The starting design was an 88-residue helical minibinder modelled against an AlpA family transcriptional regulator from Rhodobacterales. All structures and binding outcomes described here came from computation, not from experiment.

Target sequence: MTALTNSTAIPAEPPKFSPAALVPNALLRTPDVCAVTGMARPTLYEAMAKGIFPRPIKLGEKSSAWGAAEVNMWCAYRLAGKTEDQLKTLVIELTEARKHCA

Starting design: AEREVRALMRRYGLELPGPFEDAAELYAALSRALRRARISRRTFRRIFRRAERLWAEFGMDEDDREALLEMMLARWLRAQRRRRRAAR

A model of the two together, with the target as the first chain:
């Protein structure tokens, strides 16, 4: 047993977030992203335009989504107090990583 | 559709730099151009309605468009209130 596993011993609590955000390969739509990140839709769109949040992938003609792992990594950077320049670098890395997804 | 939005805005002395790769770029550019625009509320809505078709092509759904309109309109109205205080 590792010290890191003690954080997973906490029982499930009522989520304010989409359960899909707990699945690393899940694809999240705008409402899920807003719930997980705490951003309102305008804030999300401004962050993407500034390059501090990744752009979505297209699921079809008129639907877009983000990977849950990408969104969770972004949240971790925000919790750690990363700068906007660091967030821009993260966005580039996350977008590039999409090319190597198996 | 992008050219149509740009042409409409130019008739009112507004520039819309492009090209746009996605809905977020369009939102940022349009928000910046309209925030302090000296246009009527009717013209504001005309420009936004024309831009909605382009946003739909980028995959932005209706709820997102409505939320962004509310934010842009609120920012524009605040700018108009500041001007009225100074002018009349």
């Amino acid at each position: 047993m590792t010290a890191l596993t003690n954080s997973t011993a906490i029982p499930a609590e009522p989520p304010k977030f989409s359960p899909a955000a707990l699945v690393p390969n899940a694809l999240l739509r705008t409402p899920d992203v807003c719930a997980v990140t705490g951003m309102a839709r305008p804030t999300l769109y401004e962050a993407m335009a500034k390059g501090i949040f990744p752009r979505p992938i297209k699921l079809g003609e008129k639907s877009s989504a983000w990977g849950a792992a990408e969104v969770n990594m972004w949240c971790a950077y925000r919790l750690a107090g990363k700068t906007e320049d660091q967030l821009k670098t993260l966005v580039i890395e996350l977008t590039e990583a999409r090319k190597h997804c198996a | 559709a992008e050219r149509e939005v740009r042409a409409l805005m130019r008739r009112y002395g507004l520039e819309l730099p492009g090209p746009f790769e996605d809905a977020a770029e369009l939102y940022a550019a349009l928000s910046r151009a309209l925030r302090r625009a000296r246009i009527s509320r009717r013209t504001f809505r005309r420009i936004f309605r024309r831009a909605e078709r382009l946003w739909a092509e980028f995959g932005m759904d209706e709820d997102d468009r409505e939320a962004l309109l509310e934010m842009m309109l609120a920012r524009w109205l605040r700018a108009q209130r500041r001007r009225r205080r100074a002018a009349r």

The binder sat on the target mainly through its second and fourth helices. From helix 2, Ala24 and Tyr27 covered a helical stretch of the target comprising Tyr45, Glu46, Met48 and Ala49. From helix 4, Asp64, Ala67, Leu68 and Met71 lay across the target's Thr30, Arg41, Pro42 and Tyr45. Salt bridges joined binder Asp22 and Glu25 to target Arg55, binder Asp64 to Arg41, and binder Arg75 to Glu46. Each variant was made from, and compared with, the best design so far, called the template.

## Variant 1: Ala67→Met

Ala67, in binder helix 4, packed against target Arg41. With methionine there, the design was far less likely to bind, by the model, and no reliable binding pose emerged. The longer side chain probably could not fit so close to the arginine.

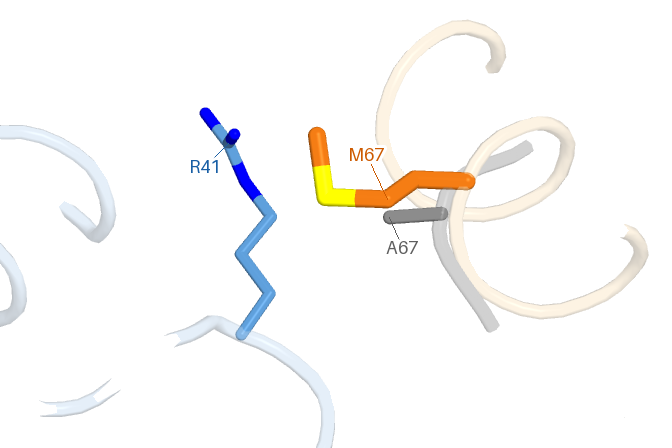
Ala67→Met overlaid on the template's pose beside target Arg41, with the old side chain gray, the new one orange and the target blue. Only one of the repeated predictions is pictured each time, with dashes for its possible hydrogen bonds; the text counts only contacts that most of the models share.

## Variant 2: Met71→Glu

One helical turn further along, binder Met71 rested on target Pro42. Glutamate brought a predicted gain, and this variant became the template. Glu71 still lay against the proline, so the contacts did not explain the improvement.

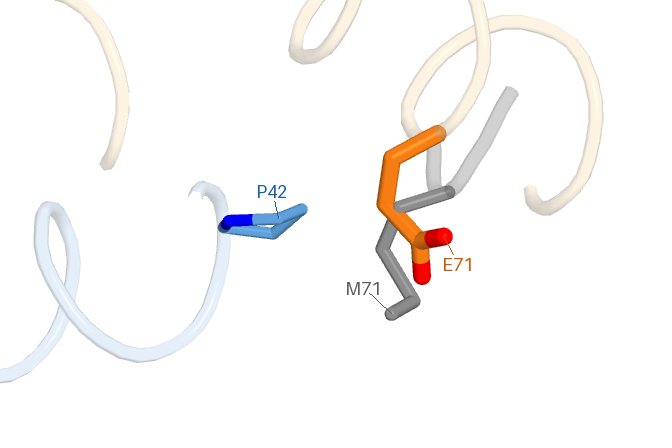
Met71→Glu next to target Pro42.

## Variant 3: Asp64→Tyr

Asp64, in binder helix 4, hydrogen-bonded to target Thr30 and Tyr45 and formed a salt bridge with Arg41. The modelled interface deteriorated sharply with tyrosine, leaving no dependable pose. A bulky, neutral ring presumably could not replace a compact carboxylate that suited both the hydroxyl groups and the positive charge.

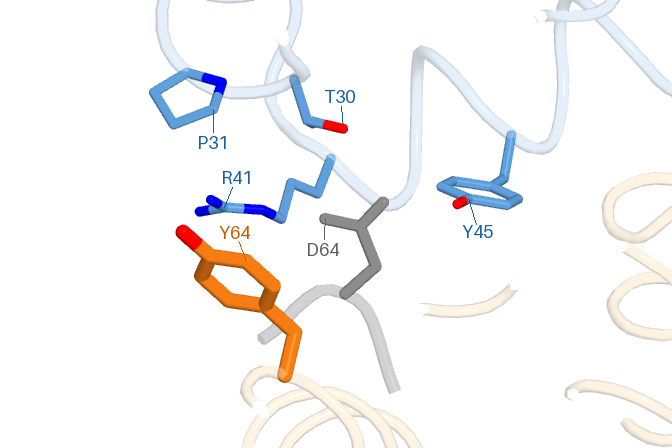
Asp64→Tyr overlaid on the template's pose among target Thr30, Pro31, Arg41 and Tyr45.

## Variant 4: Ala67→Ser

This mutation added a hydroxyl to the binder methyl group lying against target Arg41. The result was a predicted loss, though milder than with methionine. Ser67 kept the contact, but its hydroxyl may have been partly buried without a partner. Together, the two substitutions suggested a need for something both small and nonpolar.

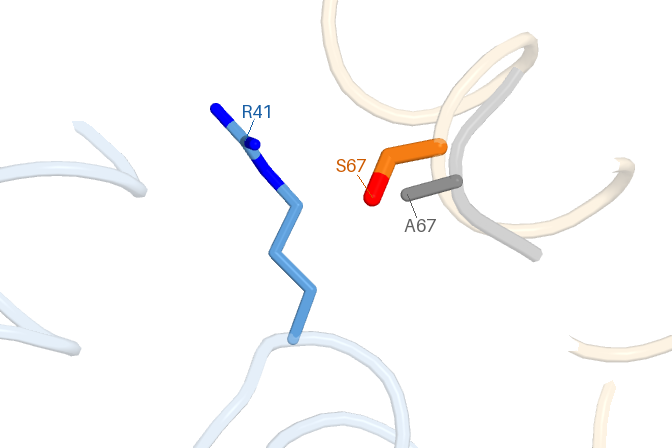
Ala67→Ser beside target Arg41.

## Variant 5: Asp61→Gly

Asp61, in the binder loop before helix 4, formed a salt bridge with target Arg29. By the model, the glycine variant was about as likely to bind, and the template stayed. Gly61 only grazed target Lys62, so the lost bridge apparently contributed little.

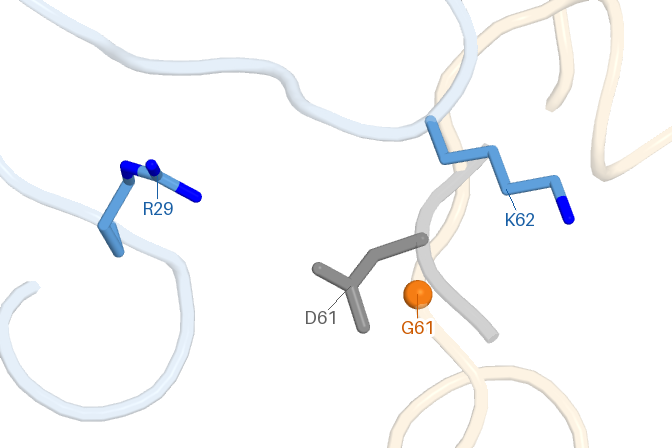
Asp61→Gly with target Arg29 and Lys62.

## Variant 6: Ala23→Ile

Ala23, in binder helix 2, just brushed target Tyr45. Isoleucine caused a large predicted loss. Ile23 did pack against the tyrosine, and binder Arg75 gained a hydrogen bond to target Thr43. These additions did not account for the loss, although the branched side chain may have disturbed the seating of the helix.

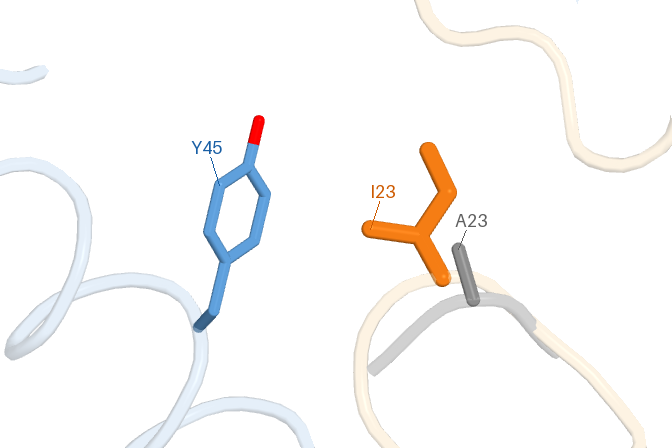
Ala23→Ile next to target Tyr45.

## Variant 7: Asp64→Phe

Phenylalanine replaced the binder carboxylate that engaged target Thr30, Arg41 and Tyr45. The design became much less likely to bind, by the model, and could not be placed with confidence. Both aromatic substitutions removed charge and added bulk, so either effect could have been responsible.

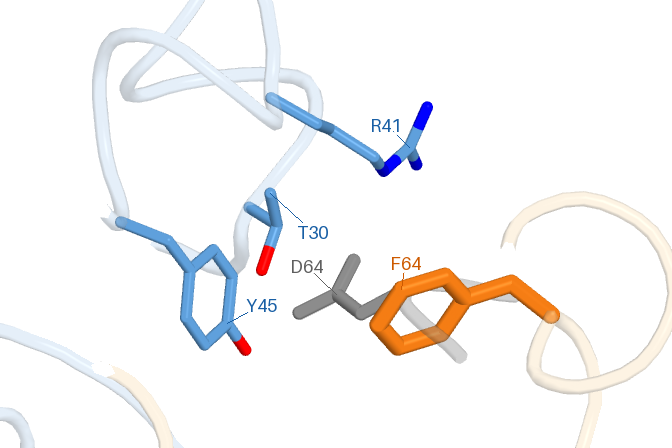
Asp64→Phe overlaid on the template's pose among target Thr30, Arg41 and Tyr45.

## Variant 8: Gly59→Glu

The backbone of binder loop residue Gly59 hydrogen-bonded to target Ser64. Glutamate left the modelled interface about as good as before and was not kept. Glu59 instead lay against target Glu61. Binder Tyr27 lost its packing on target Tyr45, and binder Glu57 its backbone hydrogen bond to target Lys58. The loop seemed able to rearrange at little net cost.

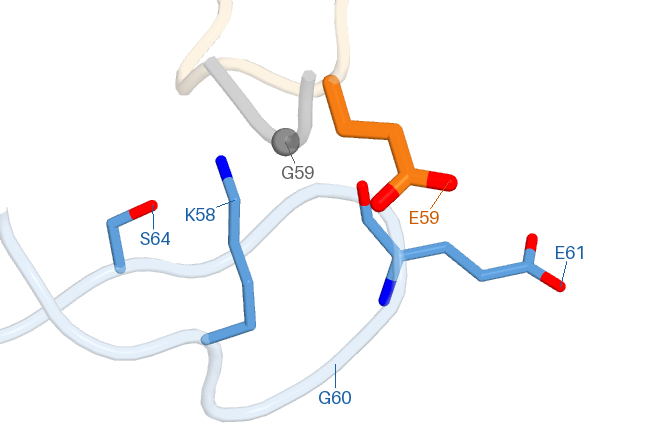
Gly59→Glu near target Lys58, Gly60, Glu61 and Ser64.

## Variant 9: Glu71→Tyr

The template's Glu71 lay against target Pro42. Tyrosine gave neither a predicted gain nor a loss, so glutamate remained. Tyr71 kept the proline contact and hydrogen-bonded to target Glu46, while binder Ala56 gained a backbone hydrogen bond with target Lys62. The position evidently accepted quite different side chains.

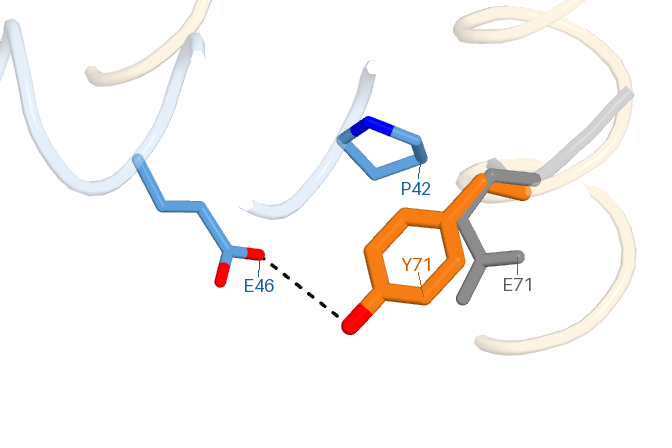
Glu71→Tyr with target Pro42 and Glu46.

## Variant 10: Asp63→Glu

Asp63, in binder helix 4, scarcely reached target Arg41. Lengthening it made no appreciable difference to predicted binding, and the mutation was dropped. Glu63 formed a salt bridge with Arg41, but binder Asp61 lost its bridge to target Arg29. The new pairing may have added little because binder Asp64 already engaged that arginine.

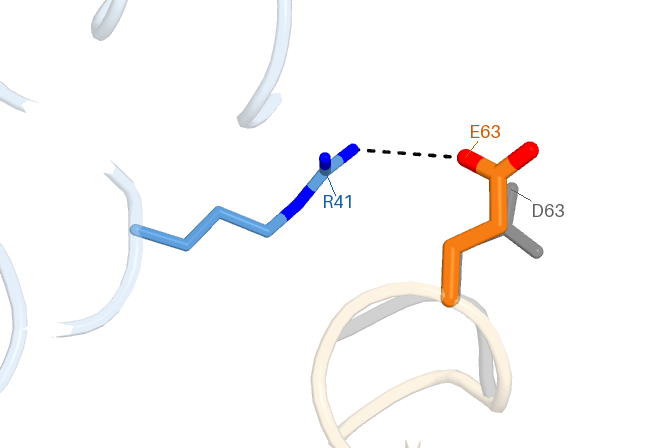
Asp63→Glu beside target Arg41.

## Variant 11: Trp55→Met

Trp55, in binder helix 3, made no lasting contact with the target. The methionine variant was more likely to bind, by the model, and became the template. Met55 also stayed clear of the target, while the links from binder Glu57 to target Lys58 and binder Asp61 to target Arg29 disappeared. Any benefit was probably indirect, perhaps through the binder's own packing.

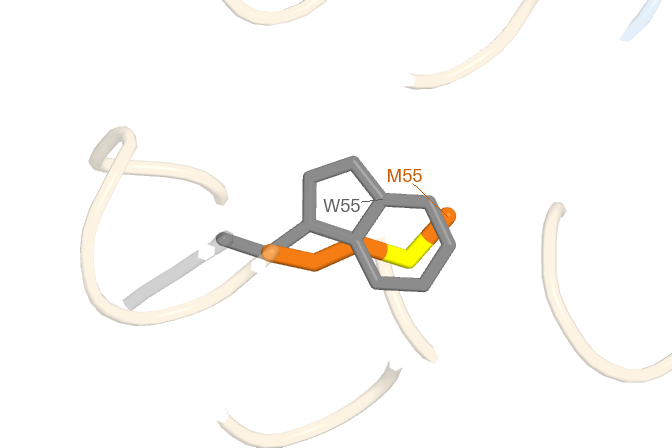
Trp55→Met, with the earlier binder overlaid on the new pose and no target residue near enough to show.

## Variant 12: Asp22→Ser

Asp22, in the binder loop before helix 2, packed against target Arg55 and formed a salt bridge with it. The modelled interface improved with serine, which was carried forward. Ser22 still touched Arg55, without the charge pairing. Binder Ala24 now reached target Tyr45, and binder Asp61 regained its bridge to Arg29. The smaller residue may have let helix 2 settle more favorably.

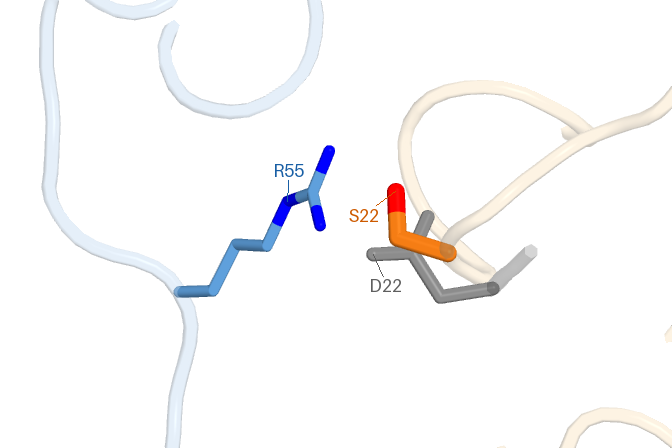
Asp22→Ser next to target Arg55.

## Variant 13: Phe58→Leu

Phe58, in binder helix 3, made only glancing contact with target Lys58. A predicted loss followed its replacement by leucine. Leu58 had no steady hold on the target, and binder Asp64 stopped packing against Arg41. The ring may have supported the neighboring interface from within the binder.

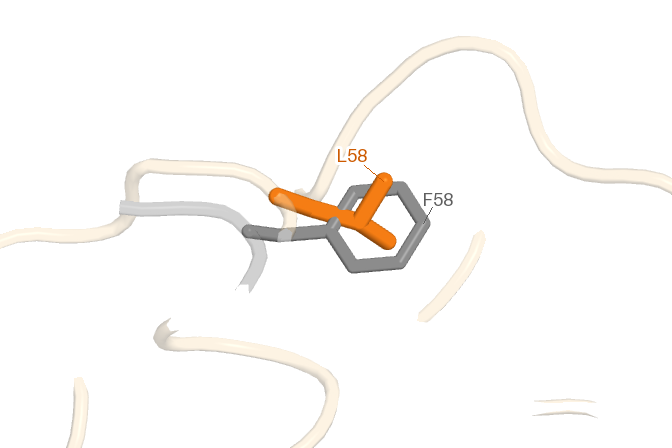
Phe58→Leu, with no target residue close enough to show.

## Variant 14: Ala28→Val

Ala28, in binder helix 2, lay at the very edge of contact with target Ala49. Valine produced a predicted gain and entered the template. Val28 packed on both Glu46 and Ala49, probably filling space that alanine had left open. Binder Glu25 also reached Ala49, and binder Glu62 gained packing and a backbone hydrogen bond with target Lys62. Meanwhile, binder Glu71 left Pro42 and binder Arg75 lost its bridge to Glu46, suggesting a shift in seating.

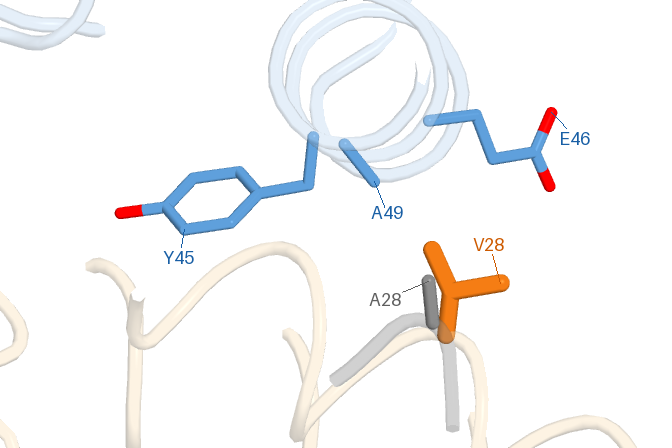
Ala28→Val with target Tyr45, Glu46 and Ala49.

## Variant 15: Glu25→Val

By this stage, Glu25 in binder helix 2 rested on target Ala49, without its original bridge to Arg55. The modelled interface held level with valine, and the template was unchanged. Val25 made the same contact, which apparently required no charge.

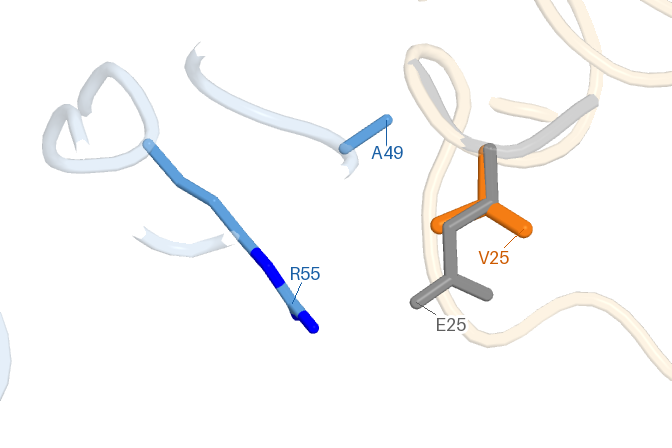
Glu25→Val near target Ala49 and Arg55.

## Variant 16: Tyr27→Arg

Tyr27, in binder helix 2, packed against target Tyr45. Arginine made the design far less likely to bind, by the model, and no convincing pose was found. Likely causes were the loss of the aromatic ring and the arrival of a positive charge near target Arg41.

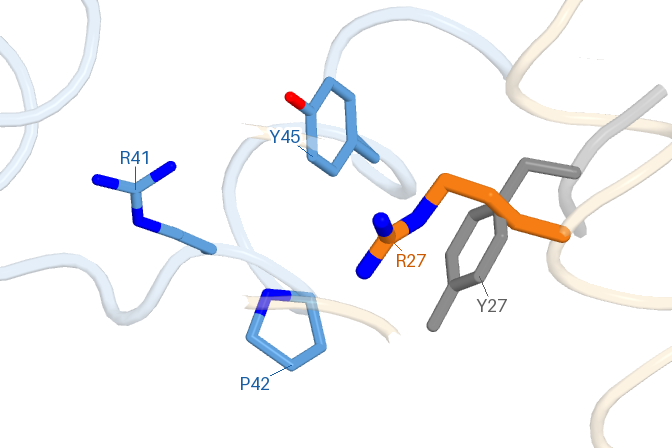
Tyr27→Arg overlaid on the template's pose near target Arg41, Pro42 and Tyr45.

## The final design

The best design was variant 14, which combined Asp22→Ser + Ala28→Val + Trp55→Met + Met71→Glu. By the model, it was far more likely to bind than the starting design, and its interface was predicted with confidence.

Final design: AEREVRALMRRYGLELPGPFESAAELYVALSRALRRARISRRTFRRIFRRAERLMAEFGMDEDDREALLEEMLARWLRAQRRRRRAAR

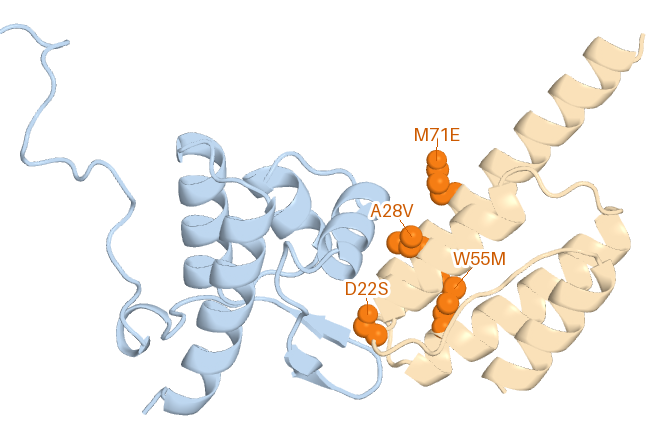
The final complex, with the target pale blue, the binder pale orange and the side chains that differ from the start as orange spheres.

## What the target wanted from a binder

The predictions favored an interface centered on target Tyr45 and Arg41. Binder Ala24, Tyr27, Met60 and Leu68 supplied nonpolar and aromatic packing around Tyr45, although only Tyr27 among these was varied. The compact carboxylate of binder Asp64 tied together target Thr30, Arg41 and Tyr45. Small, nonpolar alanine suited binder positions 23 and 67, whereas position 28 did better with valine against target Glu46 and Ala49.

Elsewhere on the binder, the model preferred serine at 22, methionine at 55, phenylalanine at 58, and glutamate or tyrosine at 71. Positions 25, 59, 61 and 63 tolerated the substitutions tried, and outlying salt bridges counted for little. The predictions argued against aromatic rings at 64, extra bulk at 23 or 67, a hydroxyl at 67, and arginine in place of Tyr27.